# A minibinder against ribosome maturation factor RimP

The binder covered a patch of Cytophaga RimP made up of a helix, a neighbouring strand, several loops and the end of the chain, where hydrophobic side chains lay among charged ones.

Target sequence: MSKQELEIKTYVSDLLQERAELFLVDIAFSGTHSRRKILVILDKDSGILIDECGEFSRALGNLIEENNLFGDNAYVLEVSSPGMDRPLLVSRQYKRRIGNTLSFLLNDGTQFDAVLESVSEEGVVVMPAPQKVKKSNKKEAVVDVAIEPRKLRFEEIKKCNLIVSFK

Starting binder, 75 residues: SERERRKQELLREQEEKLRKAKSSGEFEEAFAEFGRRAAEELGDPEEDYEDAERRLRRLYRRVYRERLLFRWPQQ

Modelled complex:
């Protein structure tokens, strides 16, 4: 990790201390030495406001300029929310998703969808999503089978995405 | 056709909600609401859902870049 990257992470941490309801989801660095690109992804338990992203962007940009972090080199700083397409990367993102259906890929390769029931510091409790009902001849004792909660530790989760259903 | 007219009206309504959203949560809800309403109001064949989803995702990505991604310096 470069010194510039470490300093940017320090600035972000300092700014978040003053903005307790915001939290960091990710920081990504790319680009060349003469044109670096920094992407900061933020969120909030109630859903981050557009104005909060803008204010944070200005505050971080001011720190970069005040400290002359890039000297004469160009840079691009972007600050945004996670959006719908990015996977959940930090445990705090799960709190807002209680009641939502999530897609899980576990480290052992298991894939399934489940409704998020609760969140703790170690992981989550989910309720496996009902499988689509086949309009086959058999009715459903199967549909009425009790679905048991499942506990997952965050360390078991390789990837988790919000499912926005169109059906 | 009547169904196509209803589909276009629904897309316009959801586009307006996306343009008025002030938080990531409102943005997500406007997107999800379209799917629920399309299923209830149109009864669309699978291809119509795929077309509507693709169009709404393009709109979502455009509005996201315009309103939810902040670039510095901006002046």
């Amino acid at each position: 990790m470069s010194k510039q990257e470490l300093e940017i992470k320090t600035y972000v941490s300092d700014l978040l201390q003053e903005r307790a309801e915001l939290f960091l989801v990710d920081i990504a660095f790319s680009g060349t030495h003469s044109r670096r690109k920094i992407l900061v992804i933020l969120d909030k338990d109630s859903g981050i406001l557009i104005d909060e992203c803008g204010e944070f962007s200005r505050a971080l940009g001011n720190l970069i300029e005040e400290n002359n972090l890039f000297g004469d080199n160009a840079y691009v700083l972007e600050v945004s929310s996670p959006g719908m397409d990015r996977p959940l990367l930090v445990s705090r993102q799960y709190k807002r998703r209680i009641g939502n259906t999530l897609s899980f890929l576990l480290n052992d390769g298991t894939q399934f969808d489940a409704v998020l029931e609760s969140v703790s510091e170690e992981g989550v409790v989910v309720m496996p999503a009902p499988q689509k009902v086949k309009k086959s001849n058999k009715k459903e004792a199967v549909v009425d089978v009790a679905i048991e909660p499942r506990k997952l530790r965050f360390e078991e989760i390789k990837k988790c995405n919000l499912i926005v259903s169109f059906k | 056709s009547e169904r196509e007219r209803r589909k276009q009206e629904l897309l316009r309504e959801q586009e307006e909600k996306l343009r008025k959203a002030k938080s990531s949560g409102e943005f997500e809800e406007a997107f999800a609401e379209f799917g629920r309403r399309a299923a209830e109001e149109l009864g669309d064949p699978e291809e119509d859902y795929e077309d509507a989803e693709r169009r709404l995702r393009r709109l979502y990505r455009r509005v996201y870049r315009e309103r939810l991604l902040f670039r510095w310096p901006q002046q």

All structures and outcomes here were computed from models of the interface, and none was measured. Each trial made one change to the baseline, the best design up to that point.

## Trial 1: L68F

The predicted consequence of L68F was greatly strengthened binding. Leu68, in the binder's third helix, had packed only against target Ile50. Phenylalanine also reached target Ile48, Leu49, Cys53 and Ser81 and made a backbone hydrogen bond to Ser80, while binder Tyr64 gained hydrogen bonds to target Ser81 and Gly83. The ring probably filled this largely hydrophobic site more completely. L68F entered the baseline.

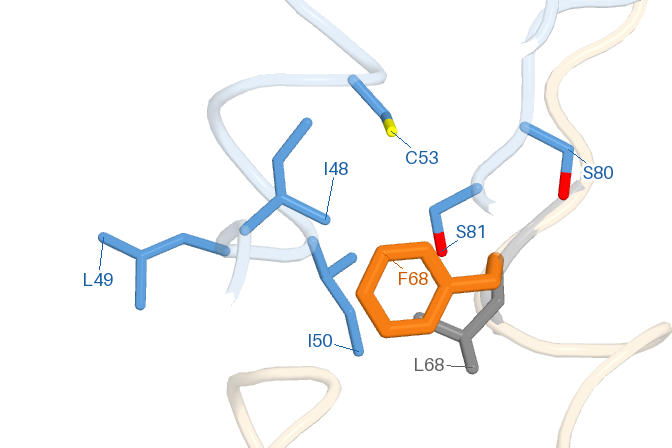
L68F near target Ile48, Leu49, Ile50, Cys53, Ser80 and Ser81, with the old side chain gray, the new one orange and target residues blue. The close-ups each come from a single predicted structure, whose polar contacts are dashed; the text follows the consensus of the predictions, so the two can differ.

## Trial 2: G25Q

For the G25Q variant, predicted binding improved. Gly25, in the binder's second helix, had only grazed target Arg96. Glutamine hydrogen-bonded to it, plausibly because its amide offered an acceptor where glycine had no side chain. The change was kept.

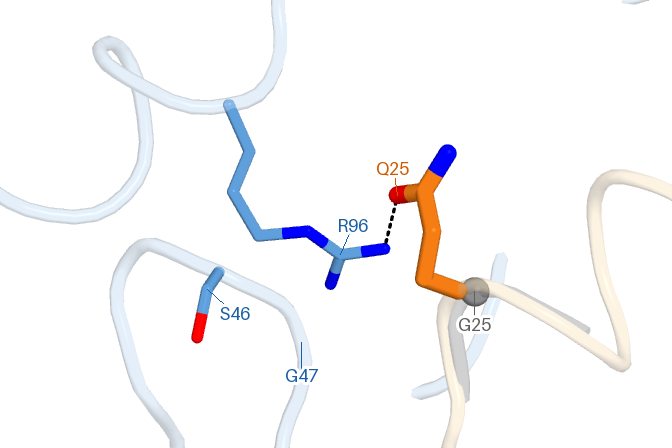
G25Q near target Ser46, Gly47 and Arg96.

## Trial 3: F70L

Introduced into this binder, F70L was a large setback for modelled binding. Phe70, on the binder's strand, had packed against target Ile50, Cys53 and Gly54. Leucine kept the backbone hydrogen bond to target Val79 but lost Gly54, and binder Trp72 lost its hydrogen bond to target Tyr75. A flat ring probably covered the helix surface exposed at glycine better. A new salt bridge from binder Glu46 to target Lys167 did not compensate, and Phe70 stayed.

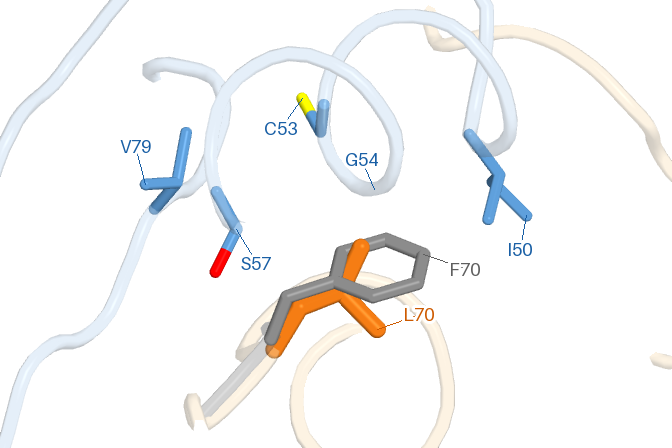
F70L near target Ile50, Cys53, Gly54, Ser57 and Val79.

## Trial 4: Q14M

The computed consequence of Q14M was stronger binding. Neither glutamine nor methionine at this position in the binder's first helix touched the target consistently, so the contacts did not explain the gain. Met14 joined Phe68 and Gln25 in the baseline.

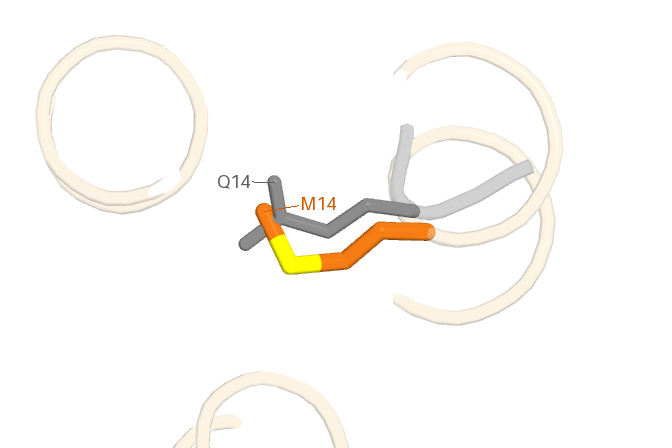
Q14M, with no target residue close enough to be drawn.

## Trial 5: S24W

For the S24W variant, predicted binding deteriorated sharply. Ser24, in the binder's second helix, had hydrogen-bonded to the backbone of target Ile48 through both backbone and side chain. Tryptophan kept the backbone bond and packed against target Gly83, Arg96 and Arg97. However, binder Gln25 lost its bond to target Arg96, Glu28 its packing on target Met84, and Arg57 its salt bridge to target Asp85. The bulky ring probably crowded its neighbours, and it was discarded.

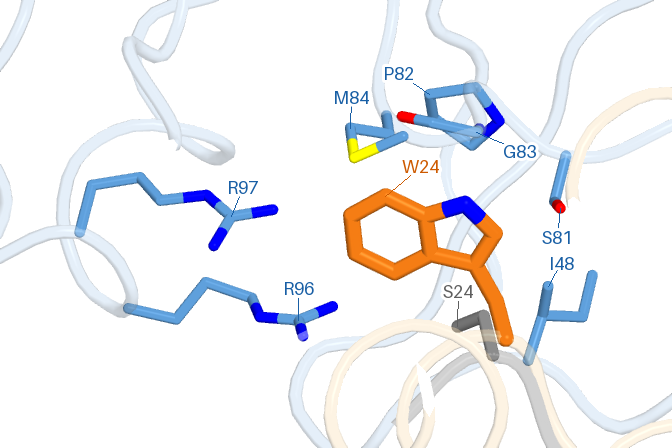
S24W near target Ile48, Gly83, Met84, Arg96 and Arg97.

## Trial 6: E28Y

In this binder, E28Y was a neutral change for predicted binding. Glu28, in the second helix, had packed on target Met84 and formed salt bridges with Arg96 and Arg97. Tyrosine gave up the bridges but kept Met84, adding packing on target Leu162 and Val164 and a hydrogen bond to Asn100. The new contacts apparently offset the lost charge pairing. The baseline retained Glu28.

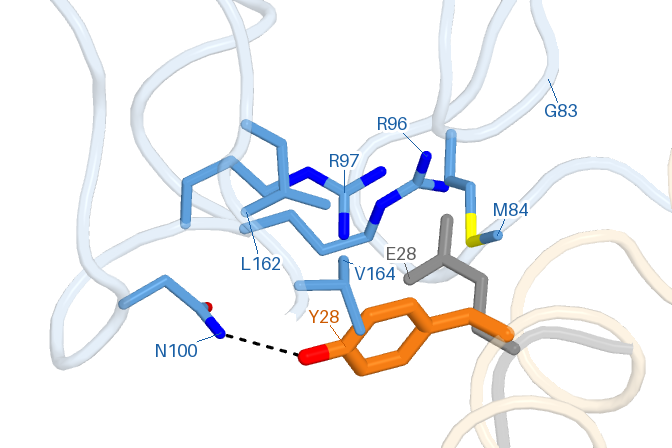
E28Y near target Met84, Arg96, Arg97, Asn100, Leu162 and Val164.

## Trial 7: F68A

The modelled consequence of F68A was weakened binding. Alanine kept the backbone hydrogen bond to target Ser80 but lost the ring's packing against Ile48 and Ile50. Binder Tyr64 also lost its packing on target Ser81 and Pro82. A methyl group was probably too short to fill the site, and Phe68 remained.

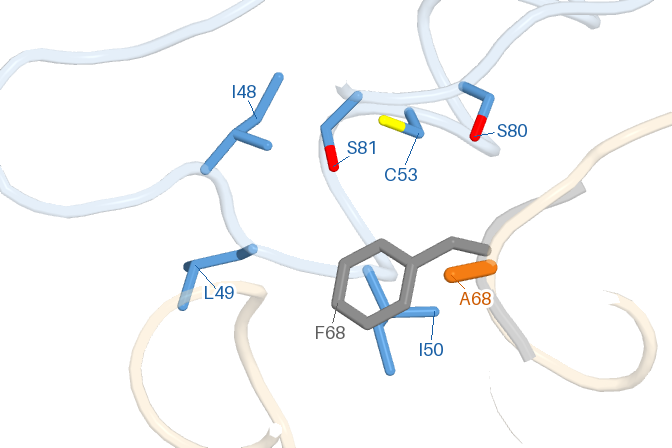
F68A near target Ile48, Ile50, Cys53 and Ser80.

## Trial 8: R36D

For the R36D variant, predicted binding persisted essentially unchanged. Arg36, in the binder's second helix, had packed on target Phe166, which the shorter aspartate hardly reached. Binder Ala32 and Tyr49 also lost contacts with Phe166, while binder Glu53 gained one. This edge of the interface seemed able to rearrange at little cost. The change was not adopted.

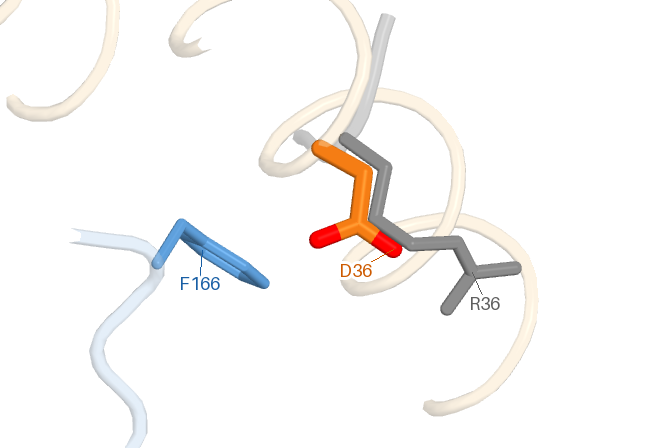
R36D near target Phe166.

## Trial 9: F68M

Introduced into the baseline, F68M was neutral for computed binding. Like the binder's phenylalanine, methionine packed on target Ile48 and Ile50 and kept the backbone bond to Ser80; it also touched Cys53 and Ser81. This suggested that the site needed hydrophobic reach more than aromaticity. With no clear gain, Phe68 stayed.

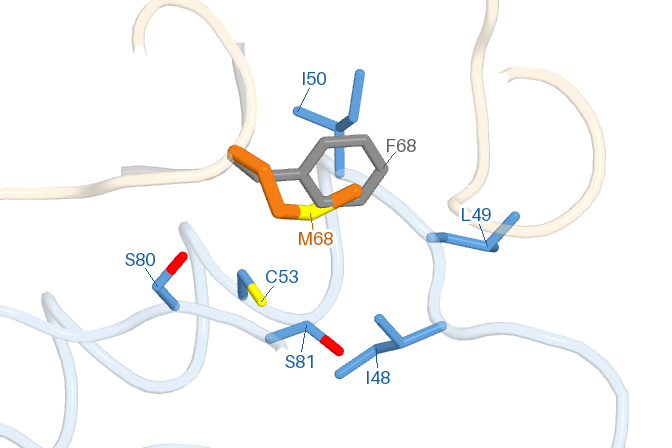
F68M near target Ile48, Ile50, Cys53, Ser80 and Ser81.

## Trial 10: R67W

The predicted consequence of R67W was weaker binding. Arginine and tryptophan both packed on target Ile50 from the binder's third helix. Binder Phe68 gained contact with target Leu49, while binder Arg57 lost its salt bridge to target Asp85. These shifts did not clearly explain the decline. Arg67 was retained.

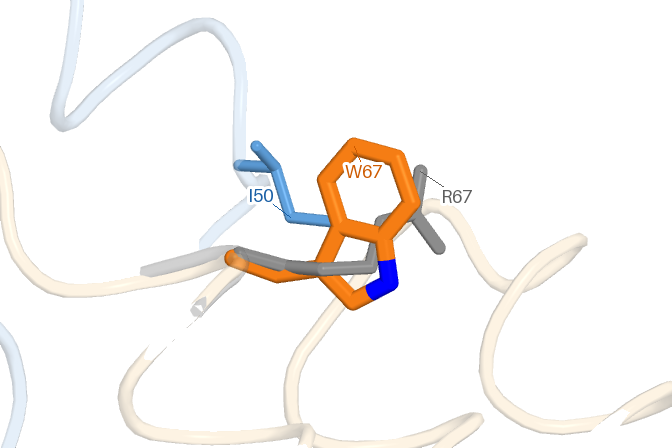
R67W near target Ile50.

## Trial 11: A21L

For the A21L variant, modelled binding stayed about the same. Ala21, in a binder loop, had only brushed target Ile50, and leucine came no nearer to packing on it. Binder Ser23 lost contact with target Leu49 at no evident cost. The baseline did not change.

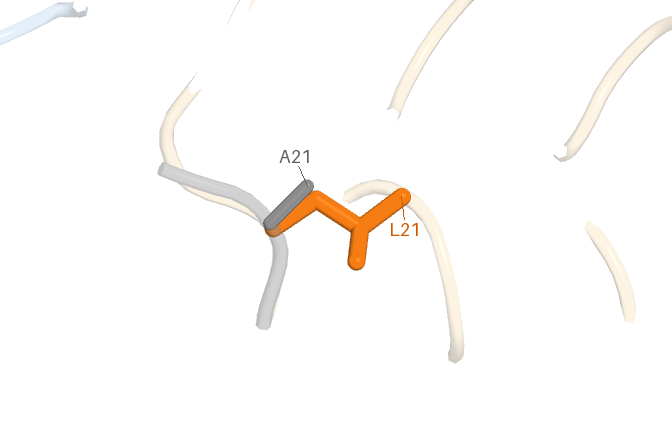
A21L, with no target residue near enough to be drawn.

## Trial 12: A21V

In this binder, A21V was a neutral change for predicted binding. Valine, like alanine, made only marginal contact with target Ile50, although binder Tyr64 lost its packing on target Ser81 and Pro82. Position 21 probably lay too far from the target for added hydrophobic bulk to help. Ala21 stayed.

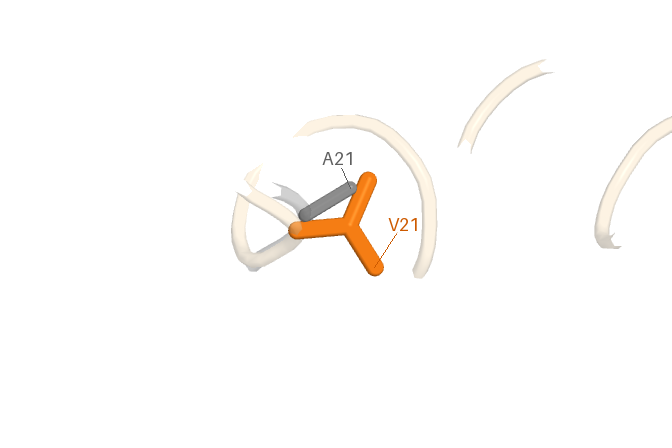
A21V, with no target residue close enough to be shown.

## Trial 13: E28K

The computed consequence of E28K was severely weakened binding. The variant could not be placed on the target with confidence, so its contacts were unknown. Binder Glu28 had paired with target Arg96 and Arg97, and lysine would have brought a positive charge toward both. Since uncharged tyrosine had been tolerated, repulsion was a likelier cause than the missing salt bridges alone. Glu28 was kept.

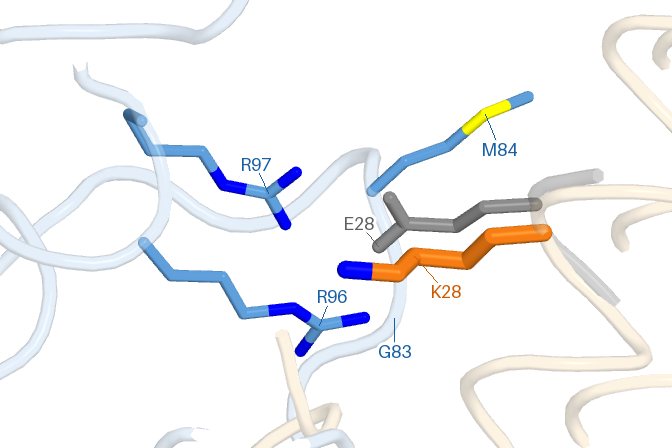
E28K, laid onto the earlier design's pose, near target Met84, Arg96 and Arg97.

## Trial 14: S24G

For the S24G variant, predicted binding deteriorated. Glycine kept the backbone hydrogen bond to target Ile48 but lacked the hydroxyl through which binder Ser24 had also held that residue. Together with the tryptophan result, this suggested a site suited to a small hydrogen-bond donor. Ser24 remained.

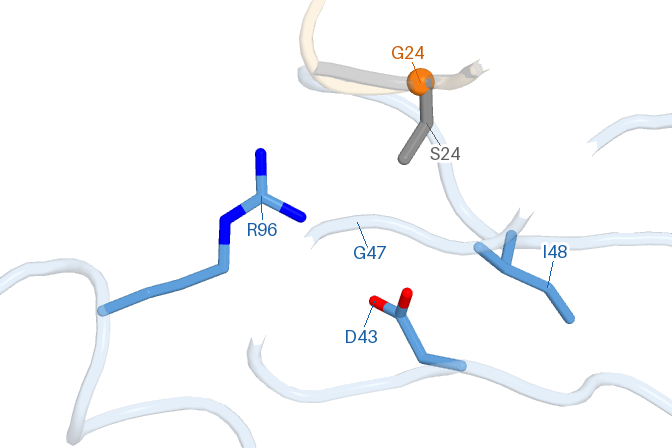
S24G near target Asp43, Gly47, Ile48 and Arg96.

## Trial 15: E53D

Introduced into the baseline, E53D was neutral for modelled binding. Glu53, in the binder's third helix, had only skimmed target Val164, and the shorter aspartate made no lasting contact. Binder Tyr49 lost its packing on target Phe166, and binder Arg57 its salt bridge to target Asp85. Losing that bridge was therefore unlikely, by itself, to explain the earlier setbacks. The change was not carried forward.

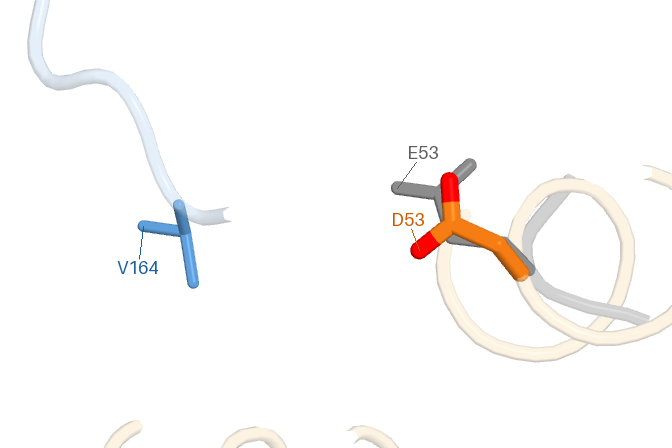
E53D near target Val164.

## Trial 16: F68G

The predicted consequence of F68G was greatly weakened binding. Glycine lost the packing on target Ile48 and Ile50 and the backbone bond to Ser80, leaving only a faint contact with Val79. Binder Arg57 again lost its bridge to target Asp85. Besides emptying the site, glycine may have loosened the binder's helix, which would explain a larger drop than with alanine. Phe68 stayed.

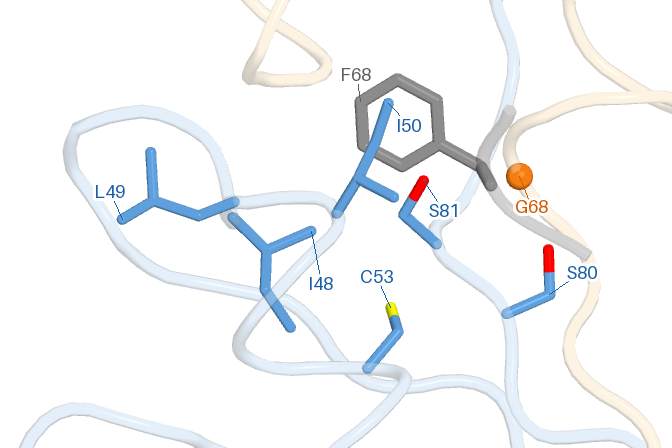
F68G near target Ile48, Ile50, Cys53 and Ser80.

## What the target wants from a binder

The best design carried L68F, G25Q and Q14M. Its predicted binding was far better than that of the starting binder, and its interface was modelled with confidence.

Final sequence: SERERRKQELLREMEEKLRKAKSSQEFEEAFAEFGRRAAEELGDPEEDYEDAERRLRRLYRRVYRERFLFRWPQQ

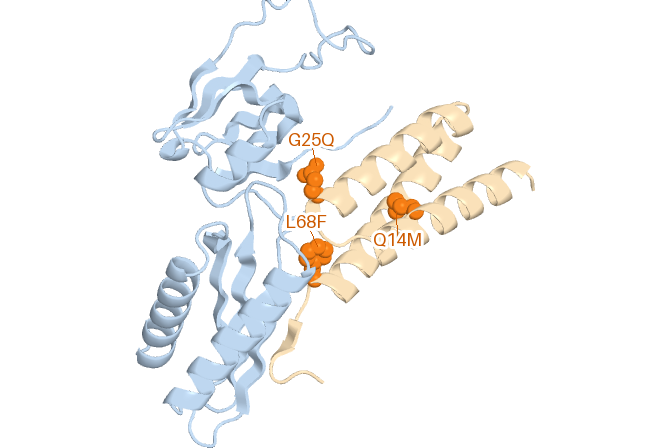
The final complex, with the target pale blue, the binder pale orange and the side chains changed by L68F, G25Q and Q14M as orange spheres.

The predictions favored large hydrophobic side chains around target Ile48, Ile50 and Cys53: phenylalanine or methionine at binder position 68, and phenylalanine at 70. Near target Arg96 and Arg97, they favored glutamine at binder position 25 and glutamate or tyrosine at 28, with serine at 24 holding the backbone of target Ile48. Methionine at 14 helped for reasons the contacts did not reveal.

Other contacts were present in both the starting and final designs but were never tested directly. The binder's strand paired with target Leu77 and Val79, with Trp72 packed alongside and Arg71 bridging to target Glu78. Binder Phe31, Tyr60 and Tyr64 covered the target's loop around Gly83 and Met84, and binder Arg57 and Arg61 paired with target Asp85.

The changes tried at binder positions 21, 36 and 53 made little predicted difference. The predictions argued against small residues at 68, leucine at 70, tryptophan or glycine at 24, tryptophan at 67, and a positive charge at 28 facing the target's arginines.